Reshaping a Minibinder Against a MarR Family Regulator

Our target was a MarR family winged helix-turn-helix transcriptional regulator from Streptomyces, possibly just one domain of it.

Target sequence: MPPCGNALNDRLRERHGIVTSQLEFLRFLRDHPGSRVADPAAEFASGIGVTSKGTERLEKRAWVIRRTNPSDRRSSLLDLTDDGLQLVEAAEATFTETLAELTAGALGGP

Starting binder, 84 residues: MTREERLARALARAIREVAGAFPESELELYPNGSEERRERVARRAYRRGLRWVREAADAGMLDGLSPAHRRLFYKVLRRLEEAA

Predicted complex (target, then binder):
Amino acid sequence: MPPCGNALNDRLRERHGIVTSQLEFLRFLRDHPGSRVADPAAEFASGIGVTSKGTERLEKRAWVIRRTNPSDRRSSLLDLTDDGLQLVEAAEATFTETLAELTAGALGGP
Amino acid sequence: MTREERLARALARAIREVAGAFPESELELYPNGSEERRERVARRAYRRGLRWVREAADAGMLDGLSPAHRRLFYKVLRRLEEAA
Repeated sequence: MPPCGNALNDRLRERHGIVTSQLEFLRFLRDHPGSRVADPAAEFASGIGVTSKGTERLEKRAWVIRRTNPSDRRSSLLDLTDDGLQLVEAAEATFTETLAELTAGALGGP
Repeated sequence: MTREERLARALARAIREVAGAFPESELELYPNGSEERRERVARRAYRRGLRWVREAADAGMLDGLSPAHRRLFYKVLRRLEEAA
């Protein structure tokens, strides 16, 4: 069993309680405020149900909220909470740190 | 293996971790895709990861590197972007 297959995921899980796919999803919502579930589902090529269930998990962690669409009350809009935004920023720093370490390791070899 | 080759492999692997980070079951994301669809989705995700790497580099990730190492990093990144 390879020991280093998902180093970023392991680090994100330990430090922030998320995996990389959740981070990408949260970053999408930061960059597209007021998205509907169909929007990230299309971006990540996932089913609506799977995406909605993933969103629900992030809501339970208080990182995402759903709010009514004032123009169409039959749909919900998705946004990050303040805690969700802070999480994205902290996790992006972990990503950058990990990349810097990989880069230094590759450049320091023979 | 050269520094350039090691860096390219390390970056490509890291990008796959970012781009291929799916729910635990890839089948739920791509339950019944043709090989062509799977490849299109993978390429799009890989390009998203490349963009993220470039954002990190531009935002100061490389500040601790020599100018020569920064040039090599961007050379490798550009090559990966052109191949994607």

The site was mostly helical. It included a polar patch around the target's Glu24, Arg27 and Glu43, a largely hydrophobic stretch from Phe95 to Leu107, and residues near the N-terminus. Every structure and outcome here was computed, and none was confirmed by experiment. Each round applied swaps to the best binder so far, the parent.

Round 1. We began with A10G, E24Q and E26R. The binder's Ala10 grazed target Leu102, while its two glutamates had no steady partners. Together, the swaps appeared inconsequential for predicted binding. Gly10 still grazed Leu102 and the other two stayed unengaged, probably leaving little to change.

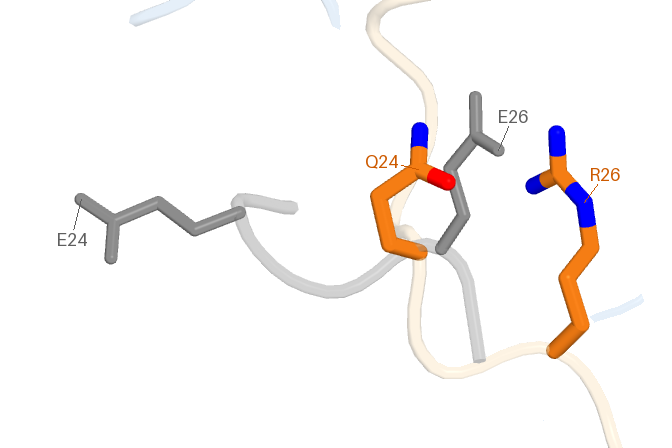
E26R and E24Q, with the old binder laid onto the new pose, old side chains gray and new ones orange; target residues, blue in close-ups, are too distant to appear. In every panel, a dashed line is a polar contact in that particular model; the text counts only contacts that most of the models share.

Round 2. E17H replaced a glutamate that hydrogen-bonded to the backbone of target Leu8. For this variant, the modelled interface bound no differently. His17 bonded to the target's Gly5 backbone and lay against its Asn6, apparently an even trade.

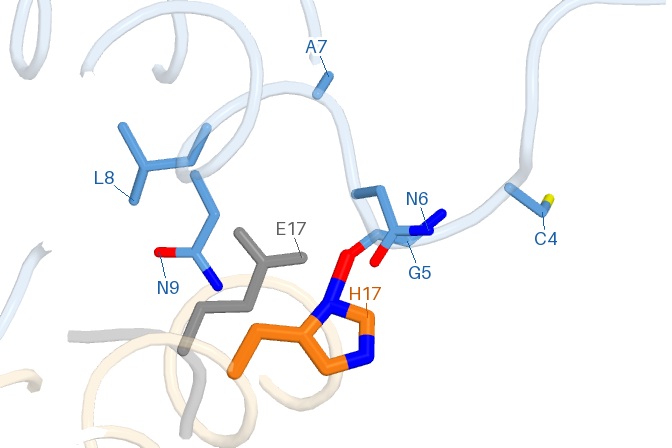
E17H beside target Cys4 through Asn9.

Round 3. Next came R3I, R13K and L29Y. In the binder, Arg3 rested on target Leu107, Arg13 had no steady partner, and Leu29 brushed target Val50. The predicted result was no change in binding. Ile3 kept the Leu107 contact, Lys13 grazed target Gly5, and Tyr29 came free, so only marginal contacts had changed.

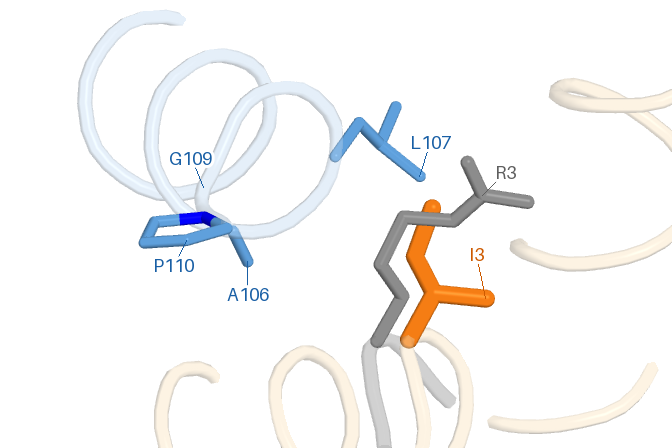
R3I with target Ala106, Leu107, Gly109 and Pro110.

Round 4. R44Y, R48H and A56I all lay in the binder's second helix. Arg44 bonded to the backbone of target Ala42 and Glu43, Arg48 formed salt bridges with target Glu24 and Glu43, and Ala56 skimmed the hydrophobic stretch. The trio appeared detrimental to predicted binding. Tyr44 lay on target Ala45, His48 retained only Phe44, and Ile56 pressed against Phe95, Thr96 and Leu99. Losing both arginines at an acidic patch plausibly outweighed the added packing.

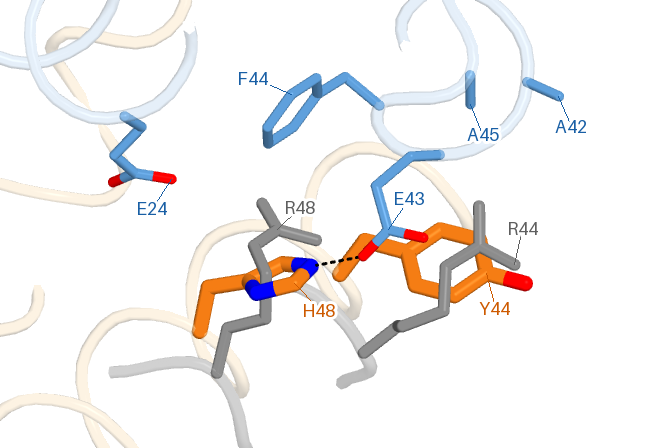
R48H and R44Y with target Glu24 and Ala42 through Ala45.

Round 5. We then had E17T, E24Q and L65Y. The binder's Glu17 bonded to the target's Leu8 backbone, its Glu24 was unengaged, and its Leu65 sat on target Leu107. The interface was computed to bind better, and this became the parent. The pose shifted: Thr17 made a backbone hydrogen bond to target Asn6 and rested on Leu8, Tyr65 covered Leu107, Gly109 and Pro110, and Gln24 stayed free. Binder Ala21 also gained a backbone bond to target Asn9. This round alone could not apportion the credit.

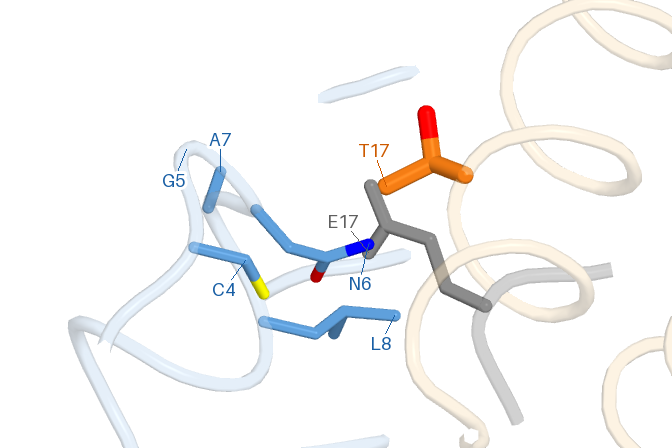
E17T beside target Cys4 through Leu8.

Round 6. F22N, W52K and H69V replaced three rings. Phe22 lay against target Thr20, Ser21 and Glu24; Trp52 against Leu23, Glu24, Arg27 and Phe95; and His69 against Leu107. The predicted result was a large loss of binding. The pose moved, Asn22 only grazed target Asn6, and Val69 kept Leu107 but lost a backbone hydrogen bond. Lys52 put positive charge beside target Arg27, whose salt bridge with binder Glu55 disappeared. Repulsion and lost aromatic packing may both have contributed.

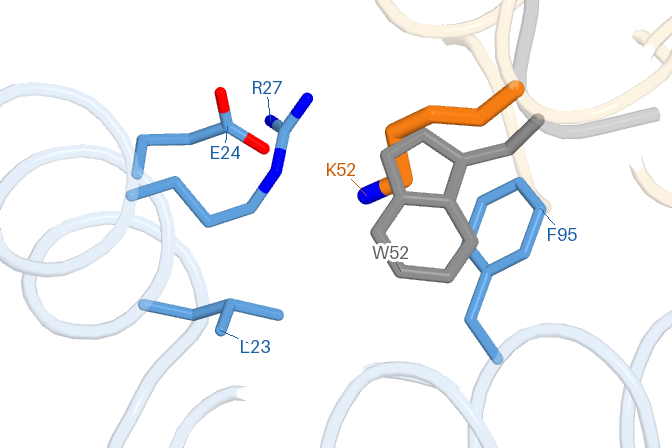
W52K with target Leu23, Glu24, Arg27 and Phe95, the old binder laid onto the new pose.

Round 7. T17E restored glutamate where threonine had engaged target Asn6 and Leu8. It appeared strongly detrimental to predicted binding. Glu17 kept the Asn6 bond and reached target Ala7 and Leu102, but left Leu8, and several contacts elsewhere fell away. This isolated Thr17 as important to the parent, perhaps because a short, neutral side chain fitted better against the target's N-terminal segment.

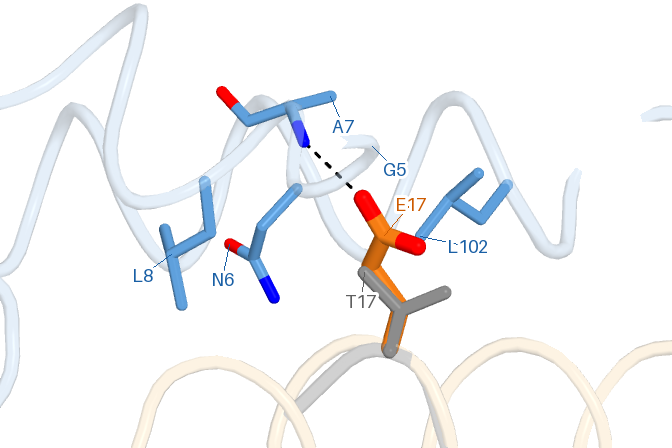
T17E with target Gly5 through Leu8 and Leu102.

Round 8. R6V, G20S and A21L came together. Binder Arg6 and Gly20 brushed target Ala106 and Asn6, respectively, while Ala21 touched Thr20 and bonded through its backbone to Asn9. The modelled interface bound far worse. Val6 settled on Ala106 and Ser20 changed little. Leu21 touched target Asn6, Leu8, Asn9 and Thr20 but lost the hydrogen bond, so its bulk may have prevented a close backbone approach.

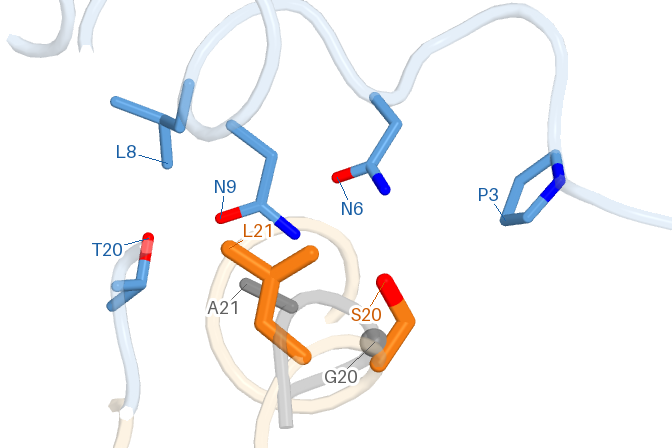
A21L and G20S with target Asn6, Leu8, Asn9 and Thr20.

Round 9. E28D shortened a binder side chain with no steady target contact. The predicted result was no change in binding. Asp28 was equally unengaged and carried the same charge.

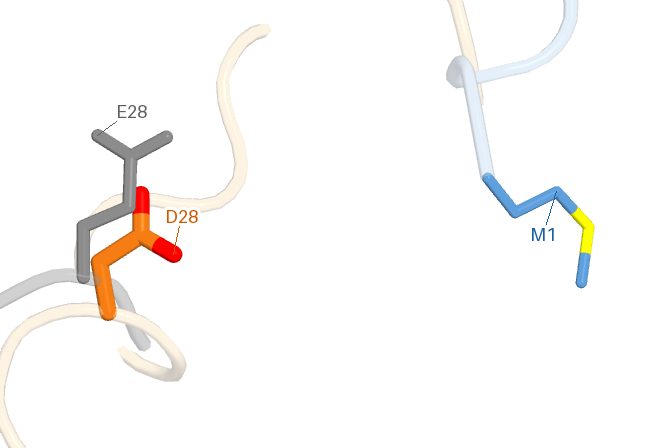
E28D near target Met1.

Round 10. Y65L returned leucine to the binder's loop, where tyrosine spanned target Leu107, Gly109 and Pro110. It appeared inconsequential for predicted binding. Leu65 touched only Leu107, suggesting that the ring's extra reach had added little in round 5.

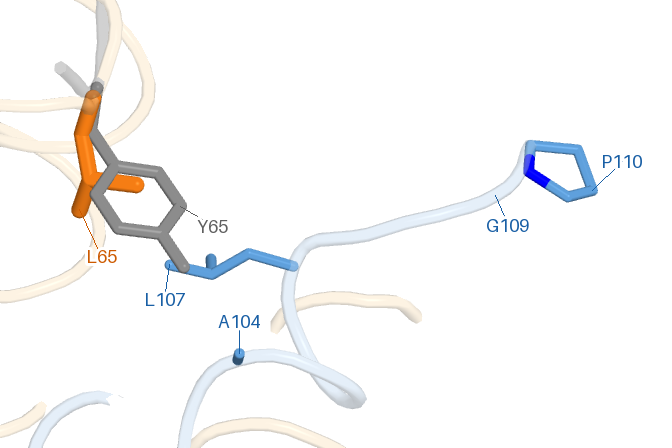
Y65L with target Ala104, Leu107, Gly109 and Pro110.

Round 11. Y65K put a charge in place of that same ring on target Leu107, Gly109 and Pro110. The modelled interface bound no differently. Lys65 still lay on Leu107, presumably through the hydrocarbon part of its side chain.

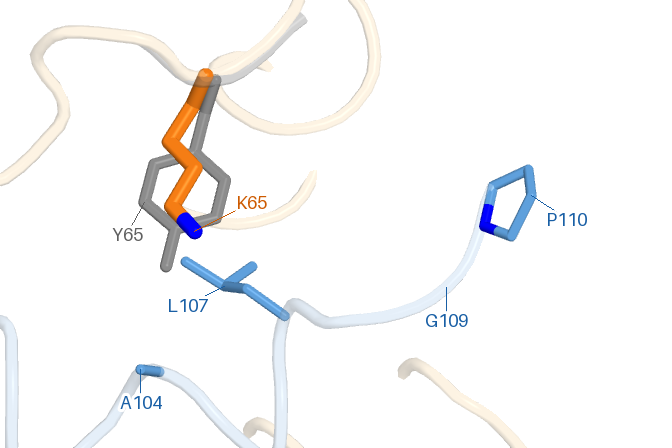
Y65K with target Ala104, Leu107, Gly109 and Pro110.

Round 12. A10G, now alone, removed a methyl group that skimmed target Leu102, Thr103 and Ala106. Predicted binding was essentially unchanged. Gly10 grazed only Ala106, and binder Met61 and His69 lost contacts with Thr103 and Leu107, which were apparently dispensable here.

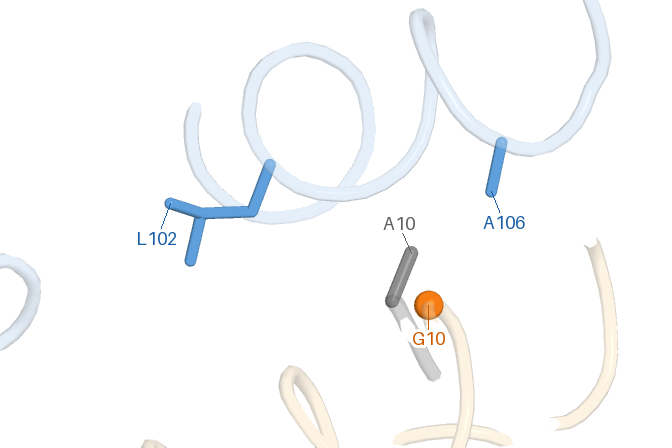
A10G with target Leu102 and Ala106.

Round 13. Next were W52F, A56Y and G64D. Trp52 spanned target Leu23, Glu24, Arg27 and Phe95 and hydrogen-bonded to Glu24; Ala56 touched Phe95; Gly64 brushed Pro110. The set appeared detrimental to predicted binding. Phe52 kept only packing against Glu24, Tyr56 spread over target Arg27, Phe95, Thr96 and Leu99, and Asp64 was free. Binder Arg48 lost its salt bridge to target Glu24. The tyrosine probably could not make up for the lost indole and ion pair.

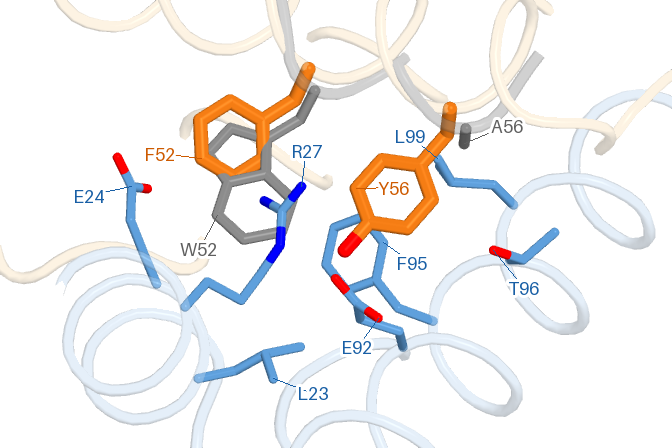
A56Y and W52F with target Leu23, Glu24, Arg27, Phe95, Thr96 and Leu99.

Round 14. E28K reversed the charge of the binder's unengaged Glu28. The interface was computed to bind no differently. Lys28 found no steady partner either, consistent with a position outside the interface.

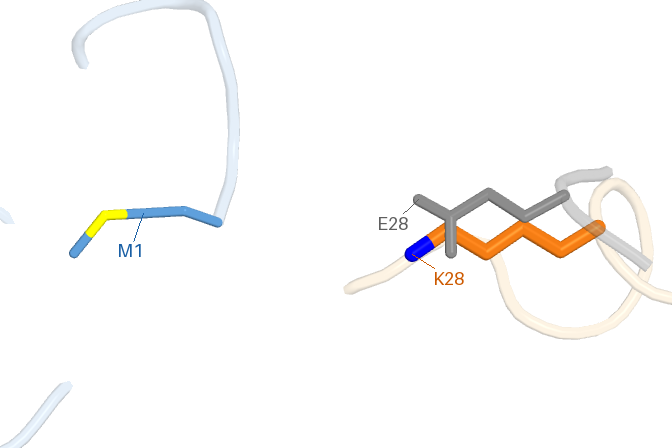
E28K near target Met1.

Round 15. R6N replaced a binder arginine that only brushed target Ala106. The predicted result was no change in binding. The asparagine brushed it too, so neither length nor charge seemed necessary.

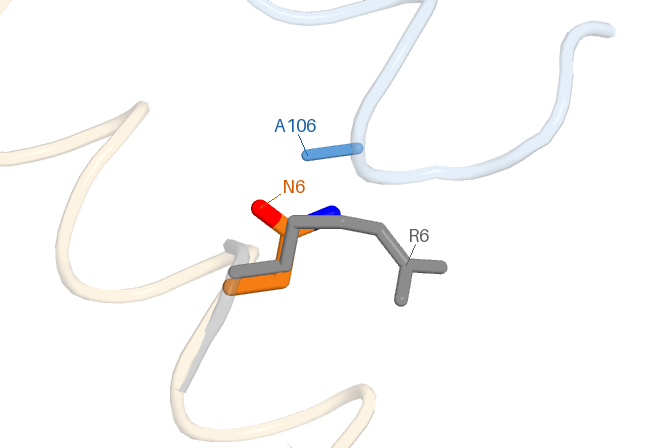
R6N beside target Ala106.

Round 16. R3Y, F22L and Y65K were combined. Arg3 bonded to the target's Leu107 backbone, Phe22 lay on Thr20, Ser21 and Glu24, and Tyr65 covered Leu107, Gly109 and Pro110. The combination appeared strongly detrimental to predicted binding. Tyr3 bonded to the backbone of Ala106 and Leu107, Leu22 lost Ser21, and Lys65 kept only Leu107. Since Y65K alone had been neutral, suspicion fell on the other two. Phe22 had also been replaced in round 6, but neither round isolated it.

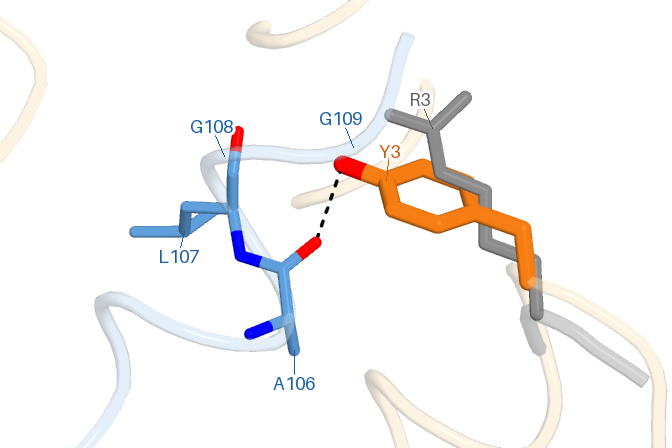
R3Y beside target Ala106 through Gly109.

Round 17. L7D put an acid in place of a binder leucine resting on target Ala106 and Leu107. The modelled interface bound better, and this became the parent. Asp7 kept only Leu107, but the pose shifted, bringing binder Ala10 onto Ala106 and Leu11 onto both residues. Aspartate is an unlikely partner for a hydrophobic surface, so the gain probably came from the shorter side chain letting the helix reseat.

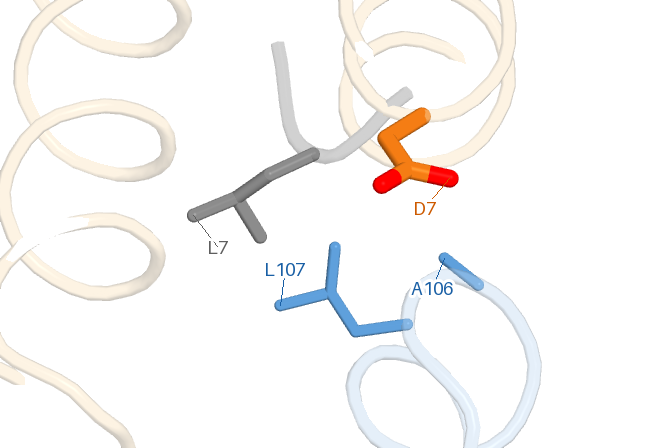
L7D with target Ala106 and Leu107.

Round 18. Y65V replaced a tyrosine that now touched target Thr103, Leu107, Gly109 and Pro110 and bonded to the Ala104 backbone. Predicted binding stayed about the same. Val65 merely grazed Leu107, again suggesting that this loop position contributed little.

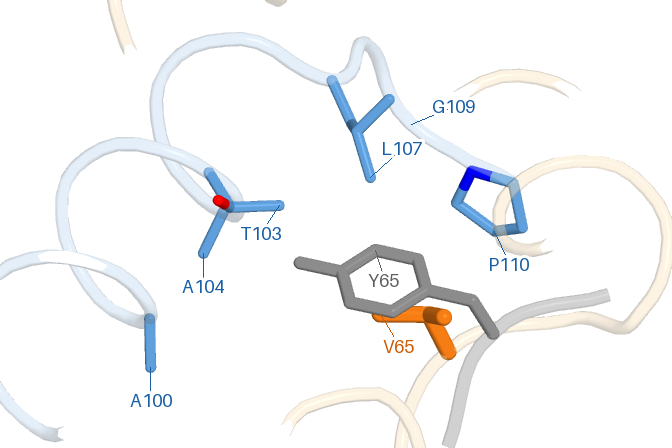
Y65V with target Thr103, Ala104, Leu107, Gly109 and Pro110.

The best design came from round 17 and carried L7D, E17T, E24Q and L65Y. It was predicted to bind far better than the start, with a confidently modelled interface.

Final binder: MTREERDARALARAIRTVAGAFPQSELELYPNGSEERRERVARRAYRRGLRWVREAADAGMLDGYSPAHRRLFYKVLRRLEEAA

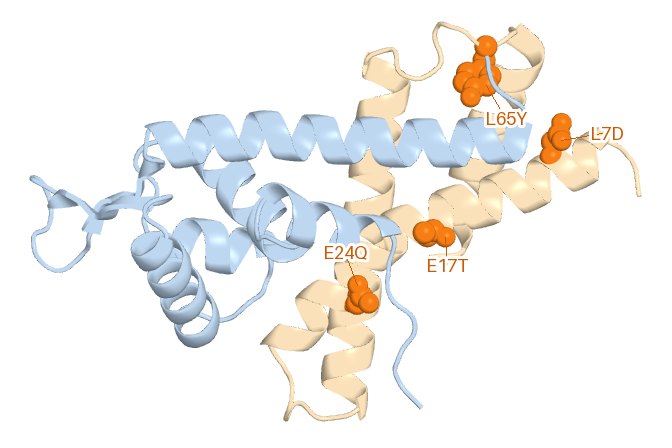
The whole final complex, with the target pale blue, the binder pale orange, and side chains that differ from the start as orange spheres.

So what did this target want? Near its N-terminus, the predictions favored threonine at binder position 17, the best isolated evidence for a local fit, and probably a small residue at 21, whose backbone bonded to target Asn9. Along the hydrophobic stretch, they favored aspartate over leucine at binder position 7, with the binder's Ala10, Leu11, Val18, Val53, Met61 and Phe73 supplying nonpolar packing.

Around target Glu24, Arg27 and Phe95, they favored keeping the binder's aromatic Phe22 and Trp52, with Arg48 paired to target Glu24 and Glu55 to target Arg27. That evidence came from combined swaps, as did the cautions against removing the second helix's arginines, placing positive charge at 52, or adding bulk at 21 or 56. Binder positions 6, 10, 28 and 65 tolerated the single swaps tried, and a longer set of contacts was never enough by itself to ensure better predicted binding.